The target, a response regulator receiver protein from Parvarchaeum: MRNTDITAEPGKEFVFRLKDGKEVGRAGTLNGFESLIRTLPSDSLEFHNNGKHFSAWLRYLKQDKIANAFDRIDSKGELLRKDLLNAIKLNKL

The starting nanobody: QVQLQESGGGLVQAGGSLRLSCAASRSISDFYWLNWYRQPPGMQRELVATITSDGSITYADSVKGRFTISRDRARNTVYLQMNSLKPEDTGVYYCNAIPLLFPYLAGGEYWGQGTQVTVSS

Here is the predicted structure of the unmutated complex.
């Protein structure tokens, strides 16, 4: 059987939110997480990056290289999106 | 475990007022977001009002100027004061709480069972 996408346990999915708590997306897998980072509002990405939520969840998934790269990213707006996606691409291996 | 219990719903004529309460079984200081949602008949839930742990408040555009969210930390209760009610405000109103710790995890949020609000013309 081929390896599948890295998957969170039930109840441990990542919920993307805006500052007011509104859910704008939900990812149960690393590939789903990457896909949502590509498309969701940059305000949500900034909220979660500022709170170190992404890196904490990635460490739960044992994705320490990606998490460490995320911890070094402090950009905003569309540059943040680009930096996060590049960090995933470069560290997935 | 956290229990959230809404109360204060009912039938009211357009232009009237209601005050909803949400009592929590533990300290509301443990939560980053305390929210009111509503579900109109046949529609999906929509966010109505938010108060954060540091006191920031946000409202949906459809209720601004008519609804007020507040909290009483001593009584572990969140309120929604609803004035100038319209028939389109009809729905089930839910209290929702999301913890300070791990606000990004799906299994960490809590919901009440809801209270019905019906606004007649």

Residues are numbered sequentially along each chain. The nanobody's CDR3 loop forms backbone hydrogen bonds with the target's Gly11, Glu13 and Val15, and reaches its Arg17, Arg26 and a cluster of aromatic residues. CDR1 and the framework cover the target's loop around Asp20. Every structure and every shift in binding here is a computational prediction, unconfirmed by measurement. Each design changes the best nanobody so far, called the reference, and is compared with it.

Problem: What does valine in place of Ile98 do in CDR3?

Solution: It is predicted to be harmless, and the reference stays. Isoleucine rests against the target's Arg17, while valine, one carbon smaller, only grazes it.

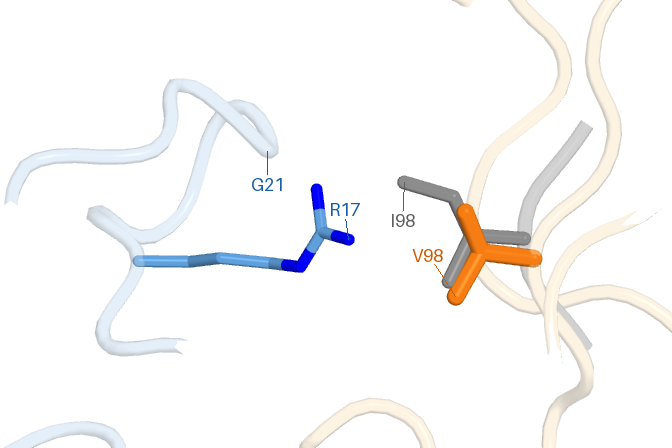
Valine (orange) in place of Ile98 (gray), with the target's Arg17 and Gly21 (blue). Here and below, any dashes link polar atoms that lie close in one sampled model; the discussion ignores those that don't recur across predictions.

Problem: How does leucine in place of Tyr104, mid-CDR3, fare?

Solution: This design is predicted to bind worse. Tyrosine lies against the target's Phe14, His53 and Trp57 and pairs backbones with Val15, but leucine holds no lasting contact. The nanobody shifts, bringing its Leu100 onto the target's His53 and losing hydrogen bonds to Glu13, Arg17 and Asp20.

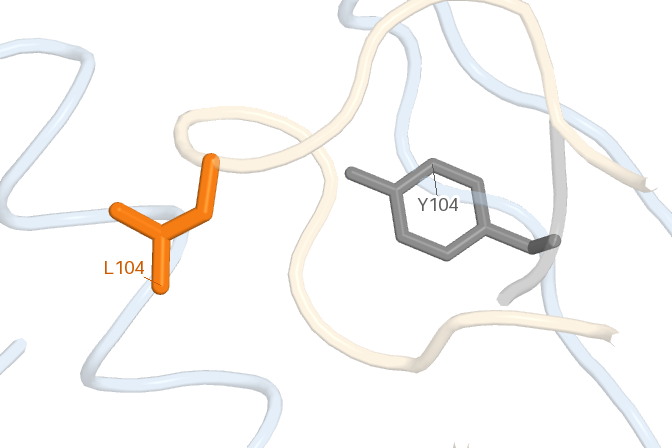
Leucine in place of Tyr104, with the old binder laid onto the new pose.

Problem: What about tyrosine in place of Glu109, late in CDR3?

Solution: The change is predicted to be harmful. Glutamate forms salt bridges with the target's Arg17 and Arg26, despite the like charge of Glu23 nearby. Tyrosine touches and hydrogen-bonds to Arg17 alone, which probably cannot make up for the lost charge.

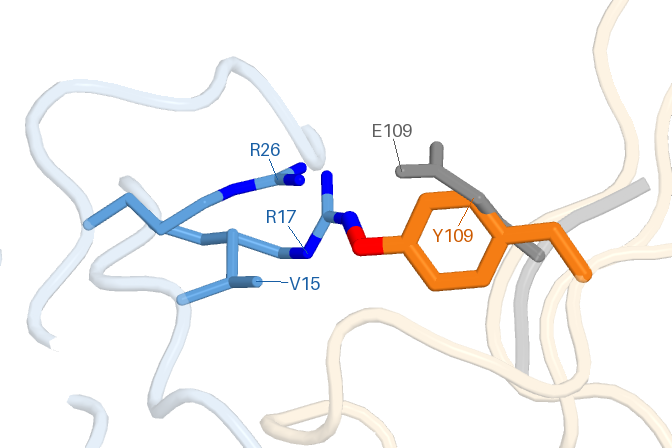
Tyrosine in place of Glu109, with the target's Val15, Arg17 and Arg26.

Problem: What happens with threonine in place of Tyr104?

Solution: Predicted binding is far worse, and no reliable pose emerges. Threonine is probably too short to span the target's aromatic cluster as tyrosine does.

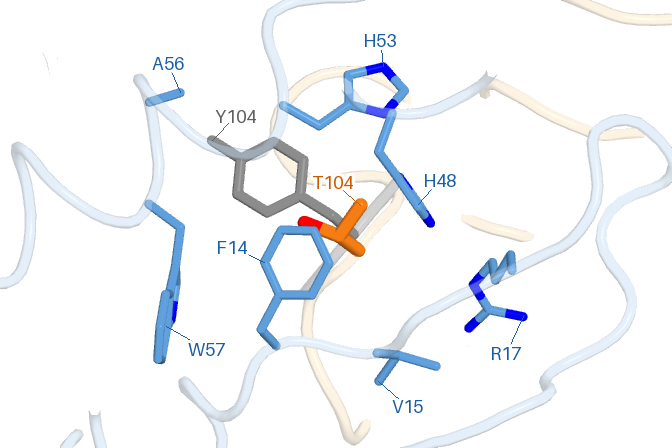
Threonine in place of Tyr104, with the target's Phe14, His53 and Trp57.

Problem: And tryptophan in place of Ala106, in CDR3?

Solution: This is predicted to be very harmful. Alanine sits against the target's Glu13, their backbones hydrogen-bonded. With tryptophan the binding arrangement becomes uncertain, perhaps because its bulk keeps the backbones apart.

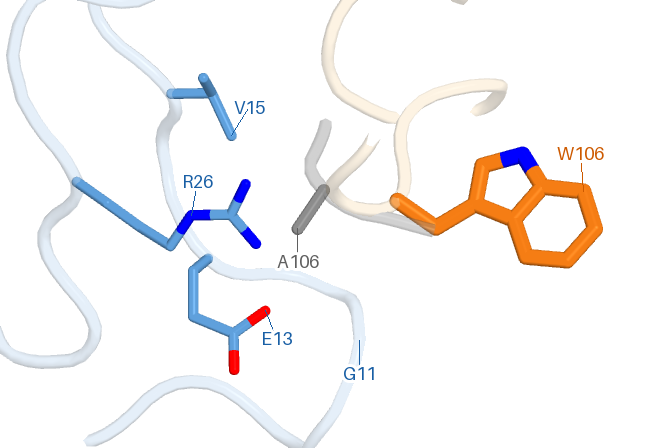
Tryptophan in place of Ala106, with the target's Gly11, Glu13 and Val15.

Problem: What follows from aspartate in place of Pro99, in CDR3?

Solution: The design is predicted to bind better and becomes the reference. Neither residue consistently touches the target, so contacts do not explain the gain.

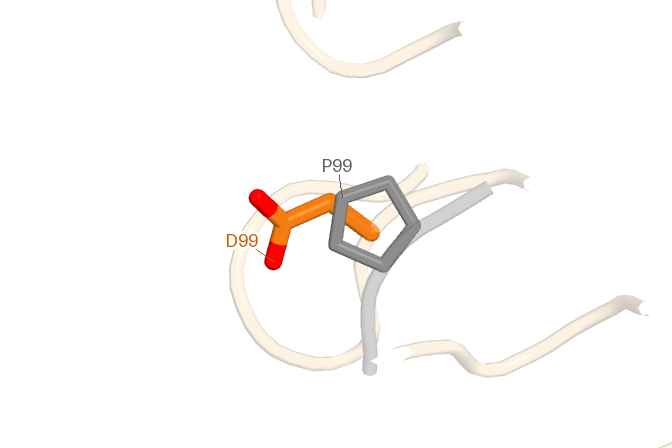
Aspartate in place of Pro99.

Problem: With Asp99 present, how does valine in place of Tyr104 fare?

Solution: It is predicted to bind far worse, with no dependable placement on the target. Valine is hydrophobic but short, suggesting that greasiness alone cannot replace the ring's contacts.

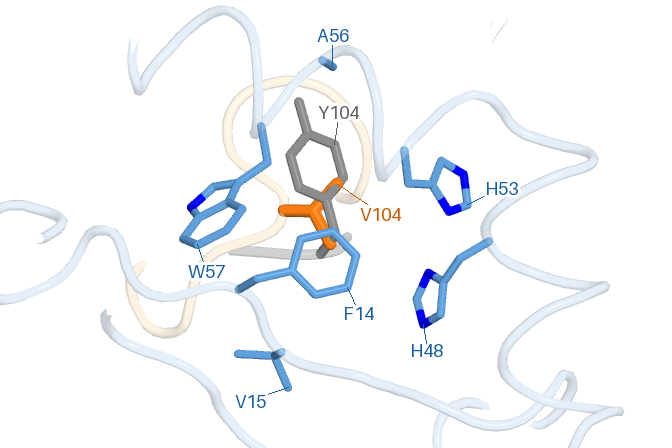
Valine in place of Tyr104, with the target's Phe14, His53 and Trp57.

Problem: What about glutamine in place of Tyr104?

Solution: The change is predicted to be harmful. Glutamine retains contact with the target's Phe14 and His53, keeps the backbone bond to Val15 and adds a hydrogen bond to the backbone of His53. It loses Trp57, however, which may need a broad ring as its partner.

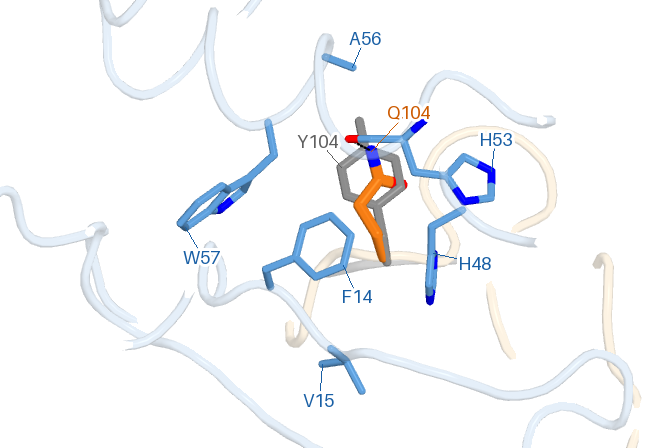
Glutamine in place of Tyr104, with the target's Phe14, His53 and Trp57.

Problem: Next door, what does serine in place of Leu105 do?

Solution: Much worse binding is predicted, and the pose is unresolved. Leucine leans on the target's Lys12, presumably along its hydrocarbon stem, to which a small polar serine offers little.

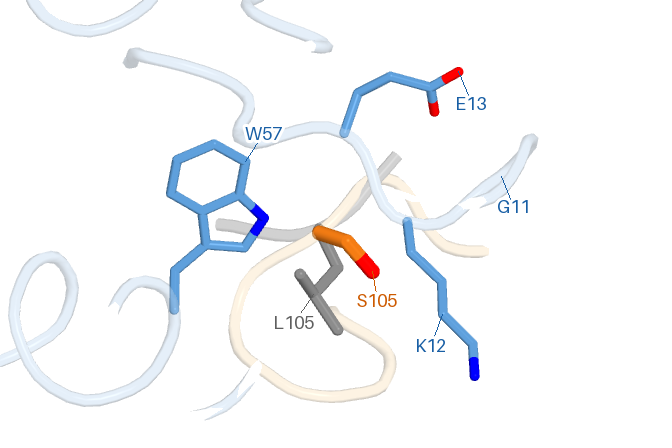
Serine in place of Leu105, with the target's Lys12 and Trp57.

Problem: How does CDR3 respond to leucine in place of Gly107?

Solution: The change is predicted to be harmless, but is not carried forward. Leucine keeps glycine's backbone bond to the target's Gly11 and adds packing against Gly11 and Lys12, while the nanobody's Ala106 also bonds to Gly11. Extra contacts need not improve predicted binding.

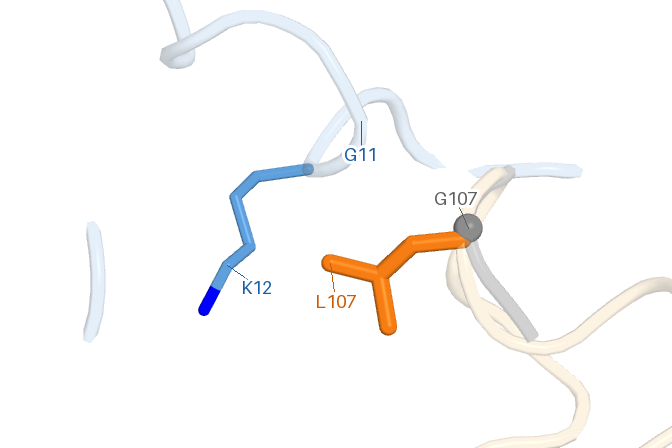
Leucine in place of Gly107, with the target's Gly11 and Lys12.

Problem: What comes of glycine in place of Tyr104?

Solution: This design is predicted to bind far worse and cannot be placed with confidence. Glycine leaves nothing to meet the target's aromatic cluster and may also loosen the loop.

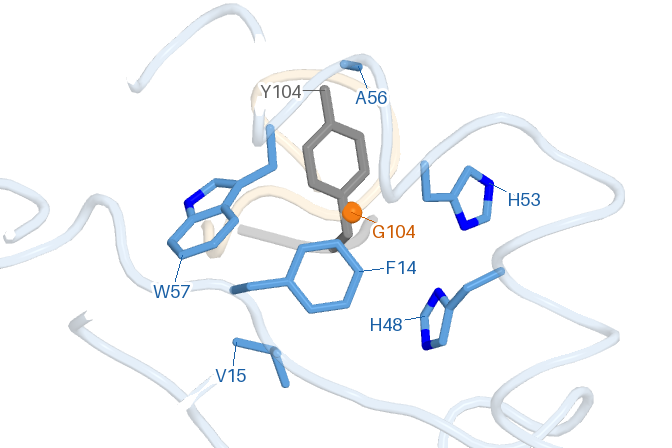
Glycine in place of Tyr104, with the target's Phe14, His53 and Trp57.

Problem: And tyrosine in place of Leu105?

Solution: Predicted binding is about the same, so the reference keeps leucine. Tyrosine still covers the target's Lys12 and also reaches Trp57, while the nanobody's Ala106 gains a backbone bond to the target's Gly11. Either large side chain seems to supply enough nonpolar surface.

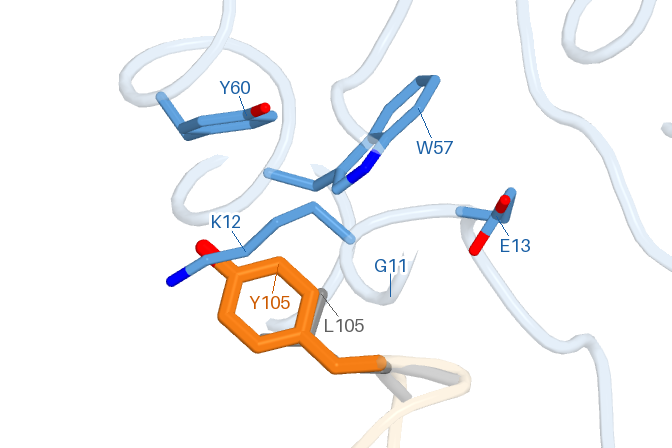
Tyrosine in place of Leu105, with the target's Lys12, Trp57 and Tyr60.

Problem: How does glutamine in place of Leu105 compare?

Solution: It is predicted to bind worse. Leucine's packing against the target's Lys12 gives way to glancing contacts with Gly11, Lys12, Glu13 and Val15. Glutamine has length but is probably too polar.

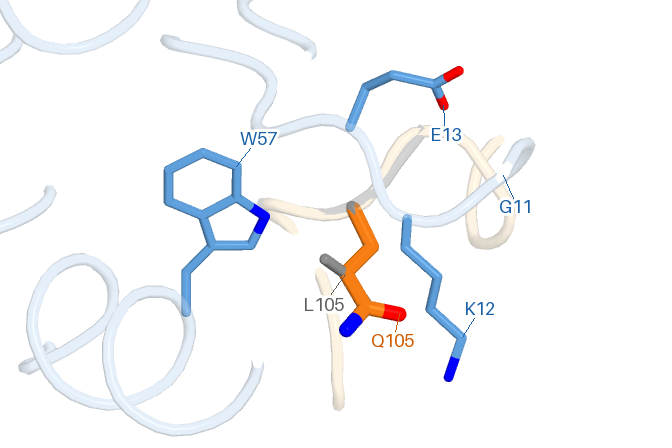
Glutamine in place of Leu105, with the target's Gly11, Lys12 and Glu13.

Problem: What does tyrosine in place of Ala106 do?

Solution: It is predicted to be very harmful, leaving no trustworthy pose. In the reference, alanine nestles against the target's Gly11 and Glu13, where tyrosine, like tryptophan, probably lacks room.

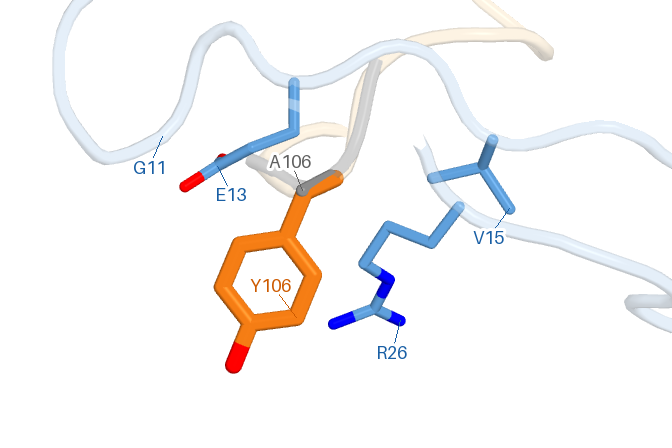
Tyrosine in place of Ala106, with the target's Gly11, Glu13 and Val15.

Problem: What does valine in place of Ile98 do beside Asp99?

Solution: Here it is predicted to be helpful, and this design becomes the reference. Both side chains rest against the target's Arg17, so contacts offer no clear reason. The same change is neutral beside Pro99, suggesting that its neighbour affects how valine sits.

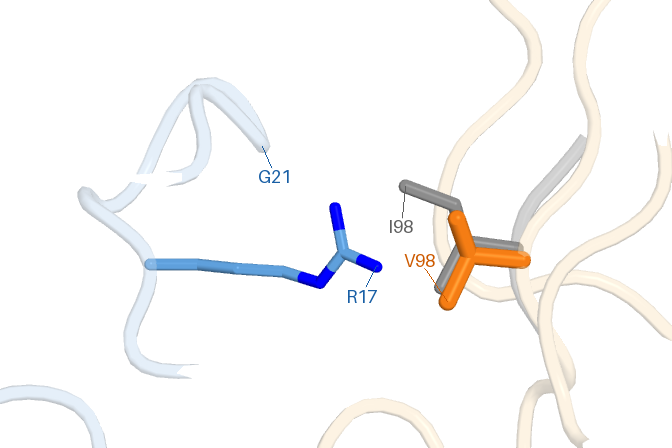
Valine in place of Ile98, with the target's Arg17 and Gly21.

Problem: What about aspartate in place of Glu109?

Solution: The design is predicted to bind worse. The salt bridge to the target's Arg17 survives, but the one to Arg26 is lost. Aspartate has the same charge yet seems too short to reach both.

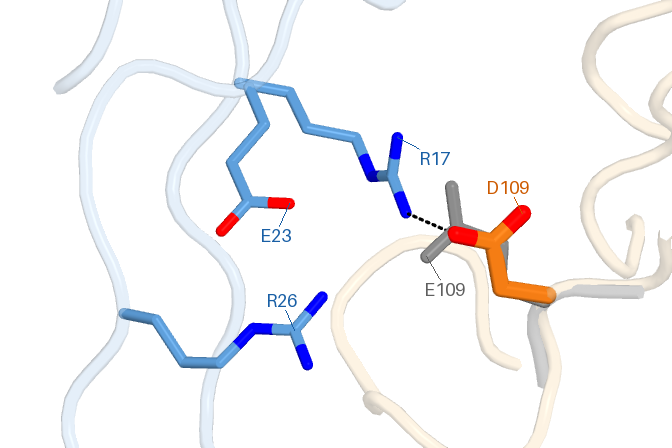
Aspartate in place of Glu109, with the target's Arg17, Glu23 and Arg26.

Problem: How does leucine in place of Gly108, in CDR3, fare?

Solution: The change is predicted to be helpful and joins the reference. Neither residue holds a contact with the target. Elsewhere, framework Leu47 replaces Thr58 against the target's Asp20, and the nanobody's Ala106 leaves the target's Gly11. These shifts do not clearly explain the gain, though replacing glycine may steady the loop.

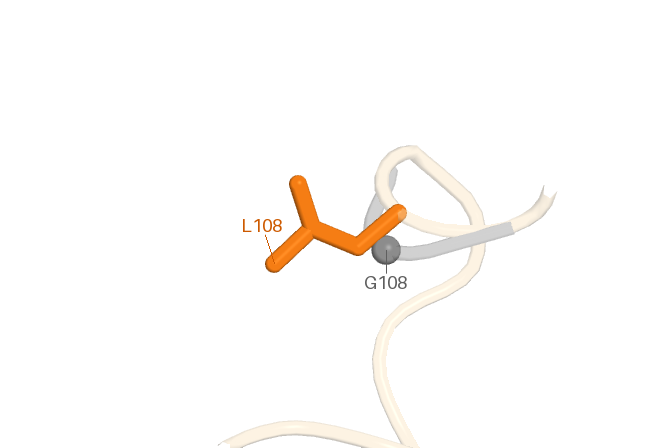
Leucine in place of Gly108.

Problem: What happens with proline in place of Leu105?

Solution: Far worse binding is predicted, with no convincing pose. Proline lacks leucine's reach toward the target's Lys12, and its ring may distort the neighbouring backbone hydrogen bonds.

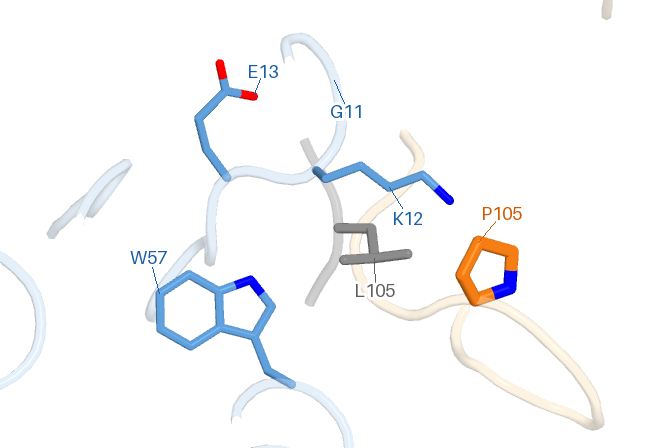
Proline in place of Leu105, laid onto the earlier design's pose, with the target's Lys12 and Trp57.

Problem: In CDR1, what does proline in place of Tyr32 do?

Solution: It is predicted to be very harmful. Tyrosine lies against the target's Phe47, whereas proline finds no steady partner. Framework Leu47 and Thr50 let go of the target's Asp20, although the nanobody's Trp33 gains a hydrogen bond there and its Ala106 returns to the target's Gly11. Proline may both remove useful packing and reshape CDR1.

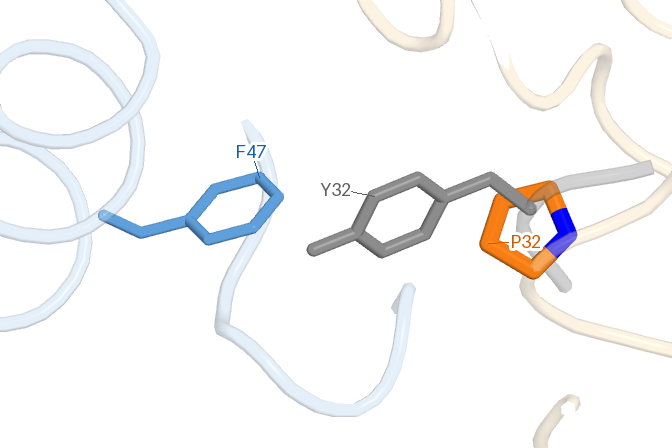
Proline in place of Tyr32, with the target's Phe47.

The best design overall carries valine in place of Ile98, aspartate in place of Pro99 and leucine in place of Gly108. It is predicted to bind far better than the start, with a confidently modelled interface.

Its sequence: QVQLQESGGGLVQAGGSLRLSCAASRSISDFYWLNWYRQPPGMQRELVATITSDGSITYADSVKGRFTISRDRARNTVYLQMNSLKPEDTGVYYCNAVDLLFPYLAGLEYWGQGTQVTVSS

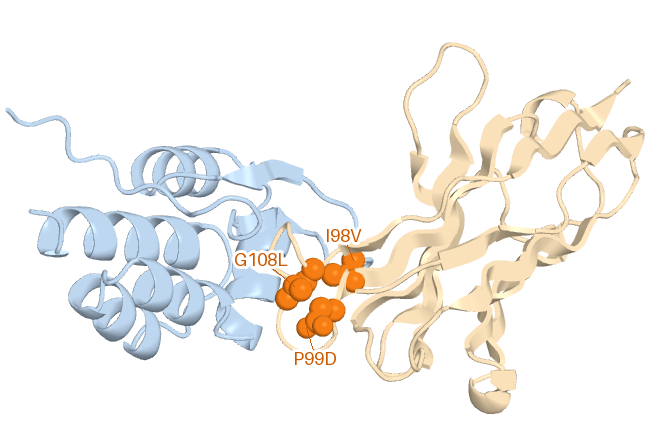
The final complex, with the target pale blue, the binder pale orange and side chains that differ from the start as orange spheres.

What, then, does this target want? The predictions favor a CDR3 that pairs its backbone with the target's Gly11, Glu13 and Val15. On the binder, they favor tyrosine at 104 for the aromatic cluster, leucine or tyrosine at 105 for the target's Lys12, a small alanine at 106, and glutamate at 109 to bridge both arginines. The binder's aromatic Tyr32 and Trp33 cover the target's Phe47, though Trp33 is never varied. Predicted gains come from the flanks of this core: Asp99, Val98 beside it, and Leu108. The predictions argue against losing the ring at 104, small or polar aliphatic side chains at 105, bulky rings at 106, a shorter or uncharged residue at 109, and proline at 32 or 105.